Nanobody edits against the Micromonas dynein light chain roadblock, and what each one did

The target is dynein light chain roadblock from Micromonas, and the binder is a nanobody. Residues are numbered sequentially along each chain shown.

Target: MASNEVEEAVKRINSHKGVMGVLVVNYDGVPIKTSMEAAETVQHAALITHFTQKAKGVIKQLDPDNEVTFLRVRSKKHEILIAPDENYILVVLQNPGSAFVNE

Starting nanobody: QVQLQESGGGLVQPGGSLRLSCAASGSIGRIFMGGWYRQAPGKQREQVATINFLGFTYYADSVKGRFTISRDNAKNTVYLQMNSLKPEDTAVYYCNAVFLGGKHPLPESWGQGTQVTVSS

Predicted complex (target, then binder):
Amino acid sequence: MASNEVEEAVKRINSHKGVMGVLVVNYDGVPIKTSMEAAETVQHAALITHFTQKAKGVIKQLDPDNEVTFLRVRSKKHEILIAPDENYILVVLQNPGSAFVNE
Amino acid sequence: QVQLQESGGGLVQPGGSLRLSCAASGSIGRIFMGGWYRQAPGKQREQVATINFLGFTYYADSVKGRFTISRDNAKNTVYLQMNSLKPEDTAVYYCNAVFLGGKHPLPESWGQGTQVTVSS
């Protein structure tokens, strides 16, 4: 799978009204693909990777046969969707306004 | 590699209904975002509806209120319920899905398309 196919998938996600940014990051906090500016990407990659690892640890400590499938963090200004996978973490920043709840 | 198979197209009278299905096969990944696109003859392909892994949906203005996208994670399938069909809905409908899983992030697949024709 060439990197341009990943880029096309990122563009497709980012084309939805209300999506503010898309980031694919590995578990070492290294960005693989991003739709955001460089400084914003580095900051989110580092912080969200760390947060995700903590969340995974909490669930494993509560039940070792369980695992995190996704996280949703809503803040005053927007929300962050986090979909951890085996080899990477998908992060989507989105506006919880009319575009995502247009039904 | 994931293959998408559309079904449920056909010929229907104005005001009628059809339900399109898009089943993913050959994949162990989960659908992050599924969607339906359509292309009428002589026109560009347009986004009709999408649904993400949290169940959030998006609809083009031209179909809002008439079409409903949904998903069945157990069957790895995305559906488009099309009600109150109009002749301008006539097009080839394509399923698209972006997946989580495998070695490559965000693998994407397209179906081959299913014809929907709305005419009296």

Every structure and every outcome below was computed, not measured, so the effects on binding may sound plausible but remain predictions.

The first design carried two edits to the starting nanobody, M33Y in CDR1 and P105I in CDR3. The model had not settled on where the starting nanobody sits, so there is no telling what Met33 or Pro105 touched. With both edits in place, the design was predicted to bind worse than the starting sequence, which stayed the reference. The new version had no dependable pose either, so the contacts can't explain the drop, and the two edits can't be told apart.

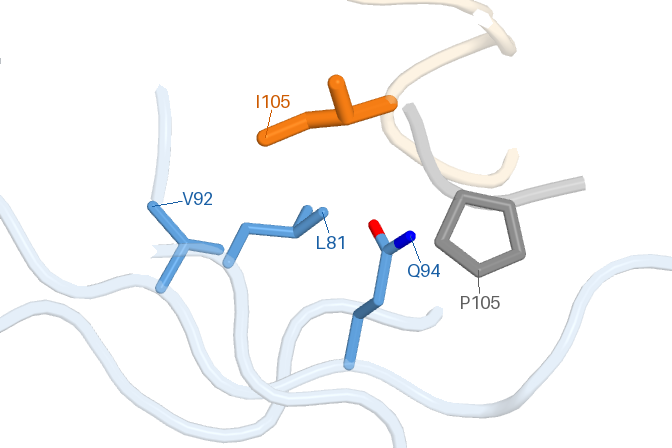
P105I in close-up, with the old binder laid onto the new pose: old side chain gray, new one orange, and target residues Leu81, Val92 and Gln94 blue. Only one of the repeated predictions is pictured each time, with dashes for its possible hydrogen bonds; only those that persist from model to model count as bonds in the text.

Next came L100S, in CDR3. Leu100 is a greasy, mid-sized side chain, but its partners in the reference were unknown for the same reason. Predicted affinity was lower, and the reference was kept. Ser100 gave no reliable pose. Serine is small and polar, so it probably offers less to any hydrophobic patch on the target, though no contacts are available to confirm that.

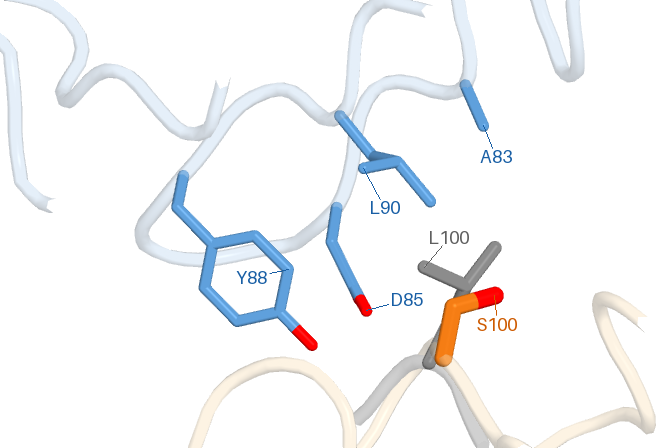
L100S in close-up, with target residues Ala83, Asp85, Tyr88 and Leu90.

Another design paired F53R in CDR2 with E108D near the end of CDR3. The first swaps an aromatic ring for a long positive charge; the second shortens an acid by one carbon. What Phe53 and Glu108 touched was still unknown. The predicted effect was negative, and the reference did not change. With no trustworthy pose before or after, the result can't be assigned to either edit or explained by contacts.

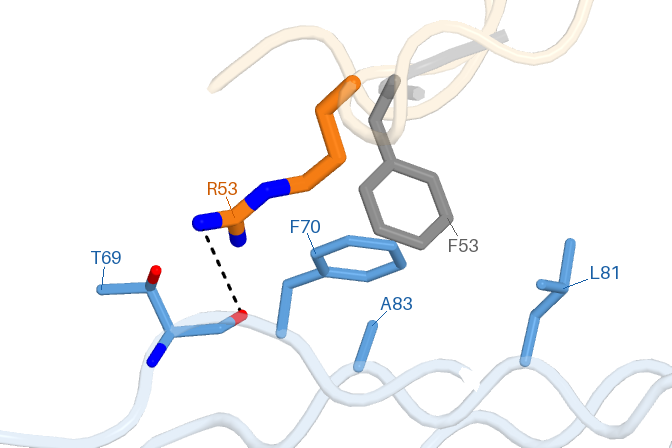
F53R in close-up, with target residues Thr69, Phe70, Leu81 and Ala83.

Position 100 was then tried again, this time as L100M. Leucine and methionine are both hydrophobic, but methionine is longer and more flexible. This design was more likely to bind, by the model, and it became the new reference. The model could now place the binder, with Met100 lying against the target's Ala83, Asp85, Tyr88 and Leu90. A flexible, greasy side chain probably suits that mostly hydrophobic group, which would also fit the poorer result with serine.

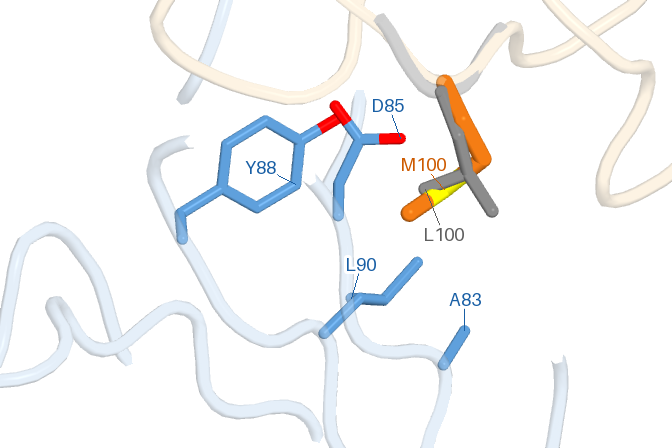
L100M in close-up, with target residues Ala83, Asp85, Tyr88 and Leu90.

With a pose to work from, N52T in CDR2 was tested. Asn52 made only marginal contact with the target's Leu81, Gln94 and Phe100. Predicted binding came out weaker, so Asn52 stayed. The confident pose was lost with Thr52. Contacts that slight don't account for the result.

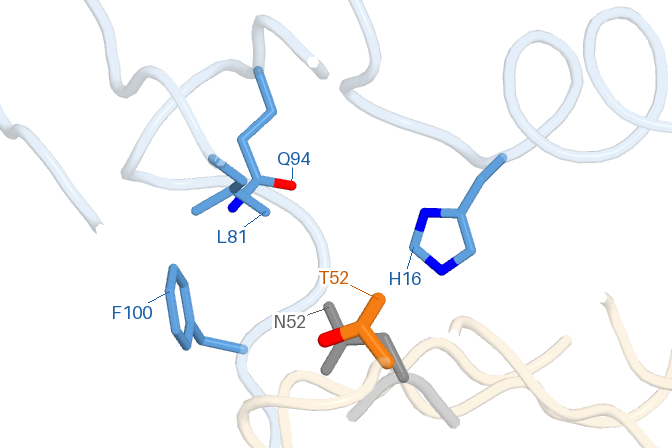
N52T in close-up, with target residues His16, Leu81, Gln94 and Phe100.

R30I, in CDR1, replaced a residue with a clearer job. The side chain of Arg30 hydrogen-bonded to the target's backbone at Thr69 and Pro84. The edit was predicted to bind worse and was not carried forward. The model no longer gave a dependable pose. Isoleucine's side chain cannot hydrogen-bond, so losing those two links is a likely reason.

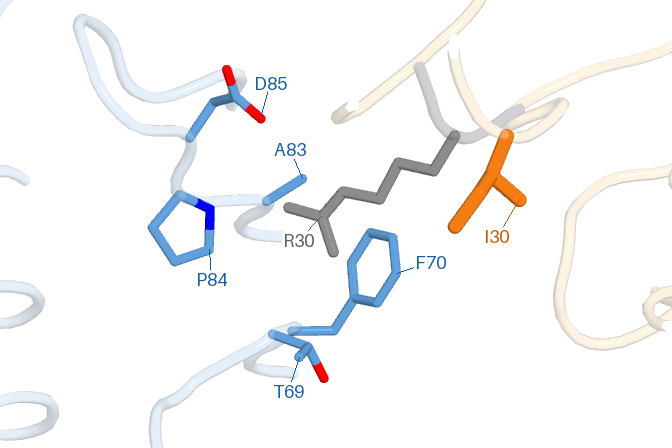
R30I in close-up, the variant laid onto the earlier design's pose, with target residues Thr69, Phe70, Ala83, Pro84 and Asp85.

The following design combined F32I in CDR1 with F56D in CDR2. Phe32 packed against the target's Ile13, Ala83, Leu90 and Val92, while Phe56 lay on Arg72 and Phe100. Together the edits made the design much more likely to bind, by the model, and it became the reference. Ile32 kept Ile13 and Leu90. Asp56 formed a salt bridge with Arg72 and a hydrogen bond to Gln94, despite sitting near the like-charged Glu79. Elsewhere, the binder's Tyr37 gained a hydrogen bond to Arg12, while Met100 lost its contact with Leu90. Pairing an acid with Arg72 is an attractive explanation, but the two edits were never separated.

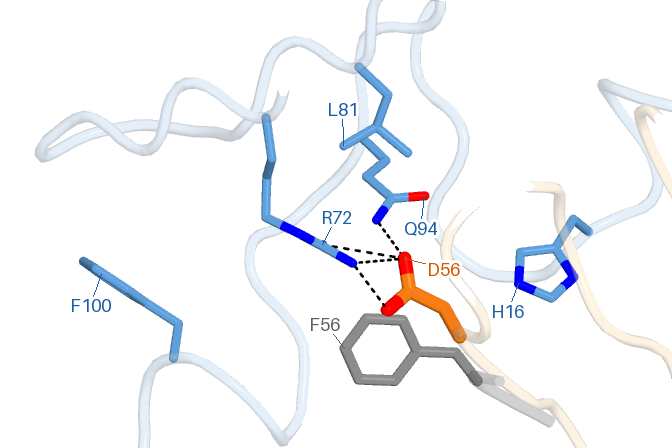
F56D in close-up, with target residues His16, Arg72, Leu81, Gln94 and Phe100.

F53Y adds a single hydroxyl to the ring at position 53 in CDR2. Phe53 was nestled among the target's Phe70, Leu81, Ile82 and Ala83. Predicted affinity fell, and Phe53 was retained. Tyr53 held on to Phe70 alone, and the binder's Asn96 and Val98 also lost contacts, with Arg12 and Ala9 respectively. The likely reason is that a polar hydroxyl is poorly suited to such greasy surroundings.

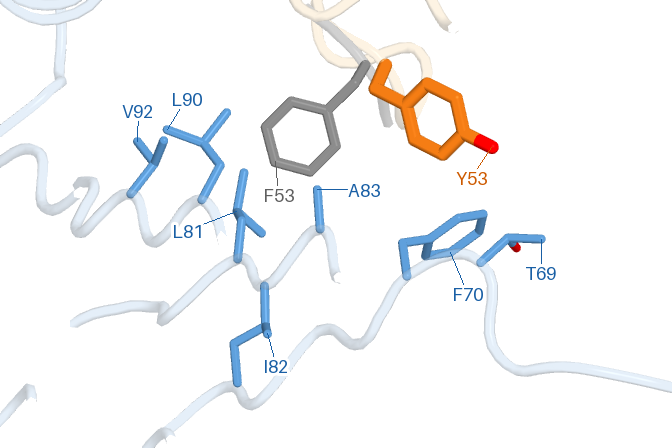
F53Y in close-up, with target residues Thr69, Phe70, Leu81, Ile82, Ala83, Leu90 and Val92.

Two CDR1 edits came next, G29K and M33L. Gly29 had no steady contact with the target, and Met33 packed on Ile13 and His16. The predicted effect was strongly positive, and both edits were carried forward. Lys29 now reached the target's Asp85 and formed a salt bridge with it, while Leu33 kept only His16. There were costs: Arg30 gave up its own salt bridge with Asp85, and Asp56 its hydrogen bond to Gln94. The new charge pairing at Lys29 may explain much of the gain, but M33L came along with it and its share is unknown.

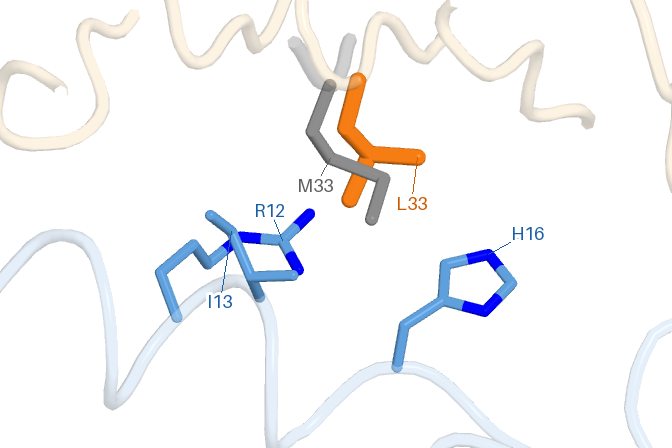
M33L in close-up, with target residues Arg12, Ile13 and His16.

N52W in CDR2 and V98Q in CDR3 were tried together. Asn52 still only grazed the target's Leu81 and Phe100, while Val98 packed on Arg12 and Ile13. This design was less likely to bind, by the model, and the reference stood. Trp52 did pick up Ile13, His16 and Phe100, and the side chain of Gln98 hydrogen-bonded to the backbone of Ala9. In exchange, Thr50 lost both its hydrogen bond to His16 and its packing there, and Phe53 lost Ile82. The large tryptophan may have disturbed its neighbours, though the pair leaves that open.

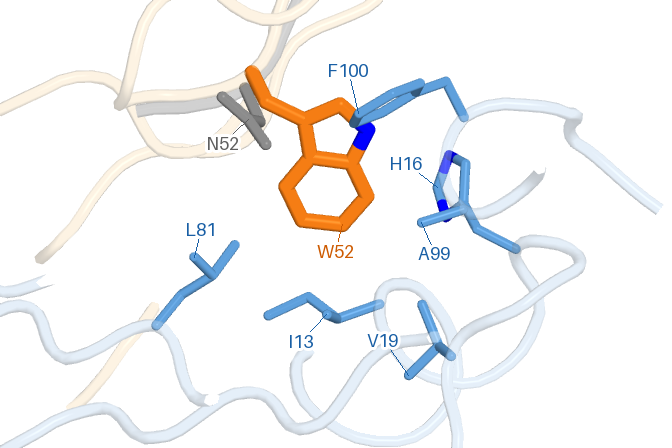
N52W in close-up, with target residues Ile13, His16, Val19, Leu81, Ala99 and Phe100.

R30L and K103L removed two positive charges, one in CDR1 and one in CDR3. Arg30 again hydrogen-bonded through its side chain to the backbone of Thr69 and Pro84, and also packed on Ala83. Lys103 had only faint contact with Ile32 and Tyr88 of the target. Predicted binding was far weaker, and neither edit was kept. The pose was lost, as it was with R30I. Leucine can't replace Arg30's hydrogen bonds either, which probably matters here, although K103L may have contributed.

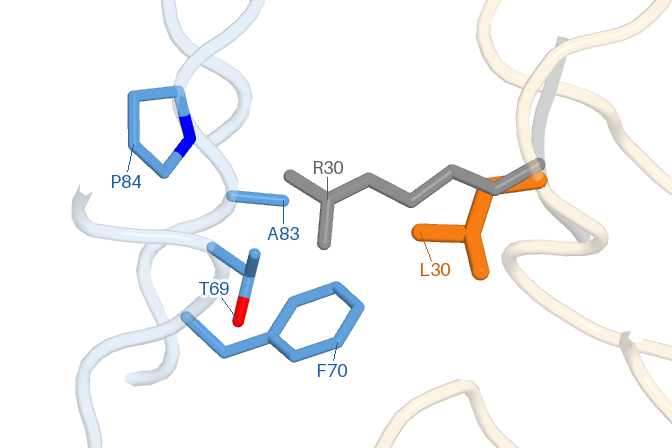
R30L in close-up, with target residues Thr69, Phe70, Ala83 and Pro84.

L54V trimmed a CDR2 side chain by one carbon. Leu54 packed on the target's Phe70, Arg72 and Leu81. The predicted effect was positive, and Val54 entered the reference. It touched the same three residues as before, so its own contacts don't explain the gain. The one change elsewhere was that Asp56 regained its hydrogen bond to Gln94; possibly the smaller valine eased the fit nearby.

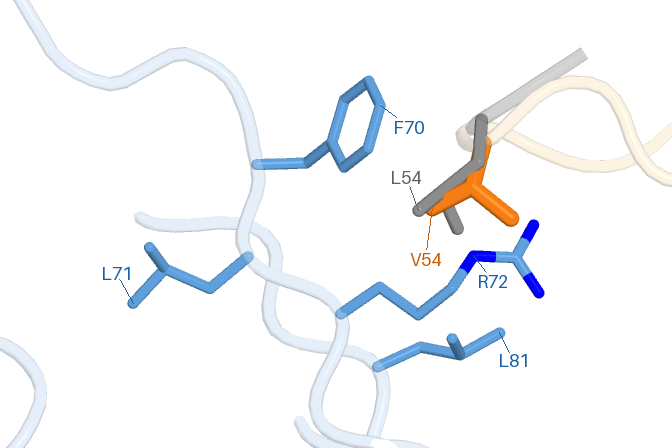
L54V in close-up, with target residues Phe70, Leu71, Arg72 and Leu81.

G102N and L106I, both in CDR3, were introduced together. Gly102 hydrogen-bonded through its backbone to Asn87, and Leu106 lightly brushed Glu5 and Ala9. The design was predicted to bind worse, so the reference was unchanged. Asn102 kept the backbone hydrogen bond, and Ile106 packed more firmly on Glu5. But Tyr37 lost its hydrogen bond to Arg12, Glu108 its packing on Arg12, and Asp56 its packing on Phe100. Those losses may outweigh the small local gain, and which edit caused them is unclear.

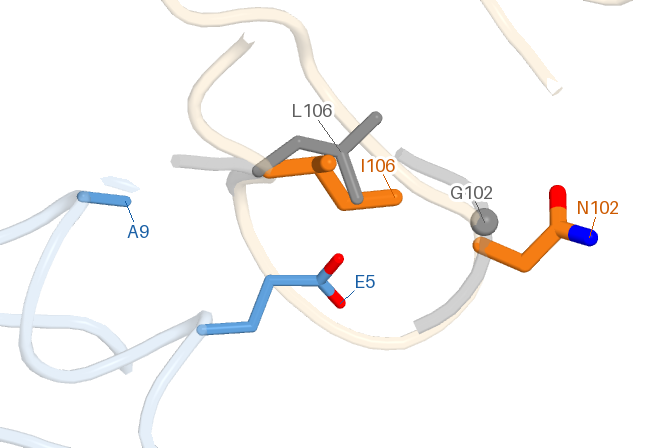
G102N and L106I in close-up, with target residues Glu5 and Ala9.

G101F put a large ring where CDR3 had no side chain at all. Gly101 contributed a backbone hydrogen bond to the target's Tyr88. Predicted affinity was much lower, and glycine was kept. The hydrogen bond disappeared, Phe101 made only slight contact with Asp85, and Ile32 and Val98 both lost Ile13. Most likely there is little room for a bulky side chain here.

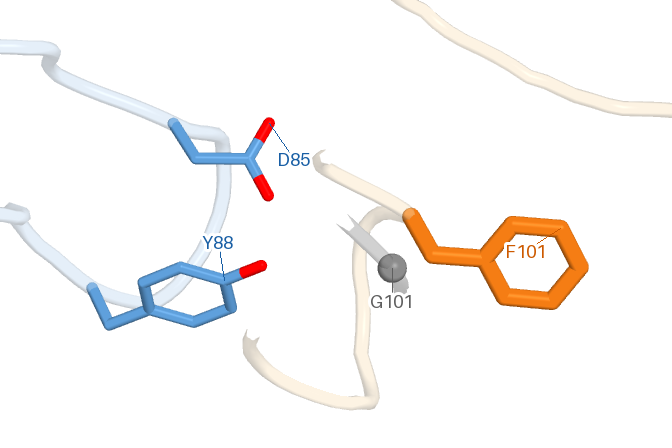
G101F in close-up, with target residues Asp85 and Tyr88.

L106F returned to position 106, alone this time. In the reference, Leu106 still had just its light touch on Glu5 and Ala9. By the model, the phenylalanine version was far less likely to bind, and it was dropped. That is surprising from the local view, because Phe106 packed on Val6, Ala9, Val24 and Leu90. Yet Lys29 lost its salt bridge with Asp85, and Arg30 its packing on Ala83. The bigger ring may have gained its contacts at the expense of better ones.

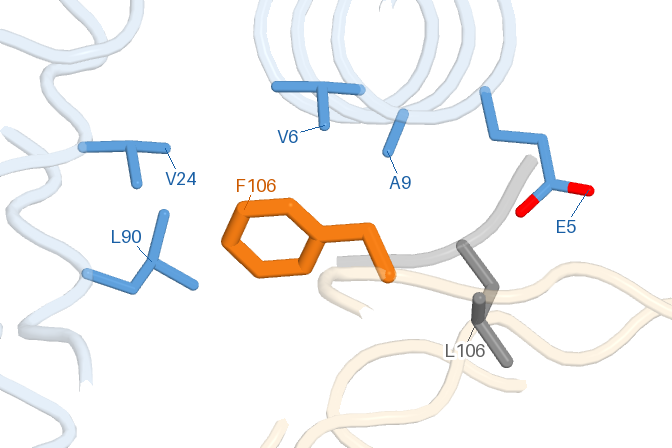
L106F in close-up, with target residues Glu5, Val6, Ala9, Val24 and Leu90.

I32P changed the CDR1 isoleucine that packed on the target's Ile13 and Leu90. The predicted effect was strongly negative, and Ile32 remained. Pro32 kept Leu90 but lost Ile13. Around it, Lys29 no longer packed on Asp85, Asp56 left Phe100 and Val98 left Arg12, although Leu33 gained Arg12 and Ile13. Proline's rigid ring restricts the chain, which may have shifted the loop.

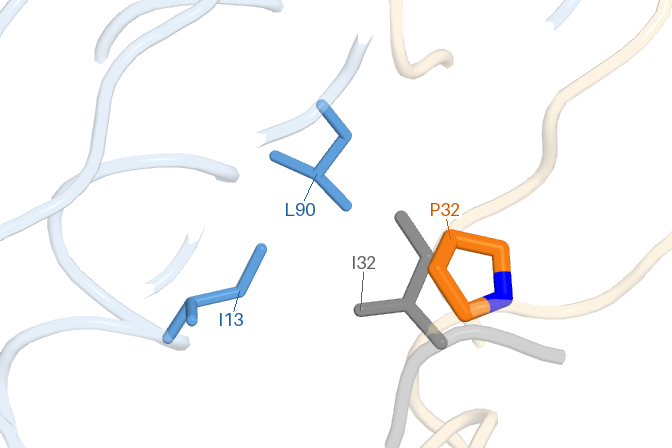
I32P in close-up, with target residues Ile13 and Leu90.

T57L in CDR2 was combined with L106K in CDR3. Thr57 shared a backbone-to-backbone hydrogen bond with the target's Phe100, and Leu106 had its usual light contact with Glu5 and Ala9. The pair was predicted to bind much worse, and the reference held. Lys106 did form a salt bridge with Glu5, as its charge would suggest. But Leu57 merely grazed Phe100 without the hydrogen bond, and Tyr37 lost its bond to Arg12. Those losses may have cost more than the new salt bridge brought, though the edits can't be separated.

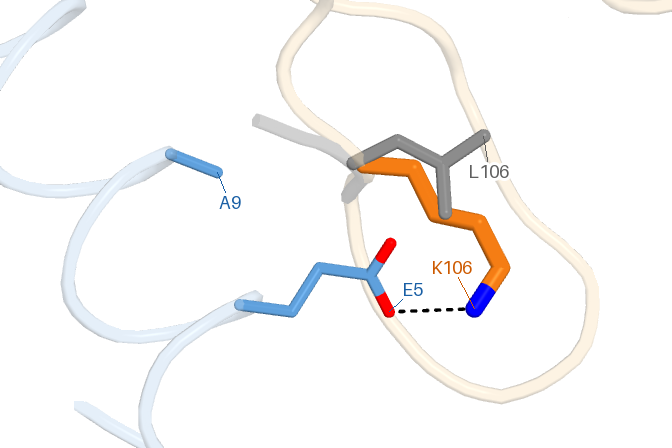
L106K in close-up, with target residues Glu5 and Ala9.

The best design overall was therefore the one that took in L54V. It differs from the start by G29K, F32I, M33L, L54V, F56D and L100M, and it is predicted to bind far better than the starting nanobody, with a confident modelled pose.

Best design: QVQLQESGGGLVQPGGSLRLSCAASGSIKRIILGGWYRQAPGKQREQVATINFVGDTYYADSVKGRFTISRDNAKNTVYLQMNSLKPEDTAVYYCNAVFMGGKHPLPESWGQGTQVTVSS

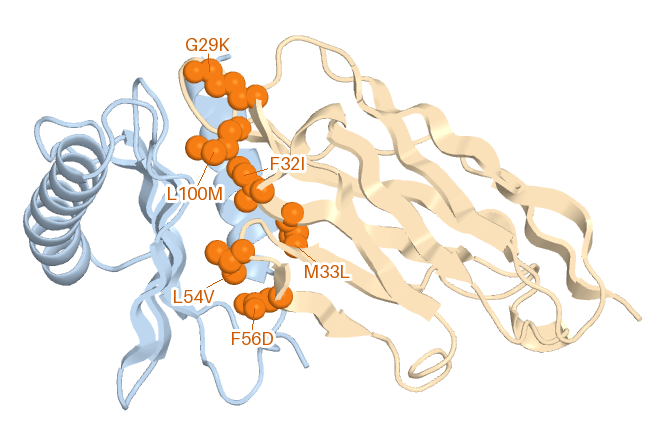
The whole final complex, with the target in pale blue, the binder in pale orange, and the side chains that differ from the start shown as orange spheres.

As for what this target wants from a binder, the predictions favor a greasy centre with well-placed charges around it. Phe53 should stay a plain aromatic against Phe70, Leu81, Ile82 and Ala83, since even a hydroxyl was unfavorable. Position 100 favors methionine over both leucine and serine, and position 54 favors valine over leucine. Position 32 suits isoleucine and not proline; its advantage over phenylalanine was seen only alongside F56D.

For the charges, keep Arg30, whose side chain holds the target's backbone at Thr69 and Pro84; neither aliphatic replacement was tolerated, although one came with K103L. An acid at 56 facing Arg72 and a lysine at 29 facing Asp85 both look favorable, but each arrived with a partner edit, so their individual worth is uncertain.

In CDR3, leave Gly101 without a side chain. Leu106 is best left alone too: phenylalanine was much worse by itself, and isoleucine and lysine did no better in pairs. Asn52 looks worth keeping despite its slight contacts, as threonine alone was unfavorable and tryptophan fared poorly alongside V98Q. Gly102, Thr57 and Val98 are sensible to keep, on weaker evidence, because they were changed only in pairs. Above all, avoid judging an edit by its new contacts alone: Phe106 and Lys106 both gained some, while their designs lost others and were predicted to bind much worse.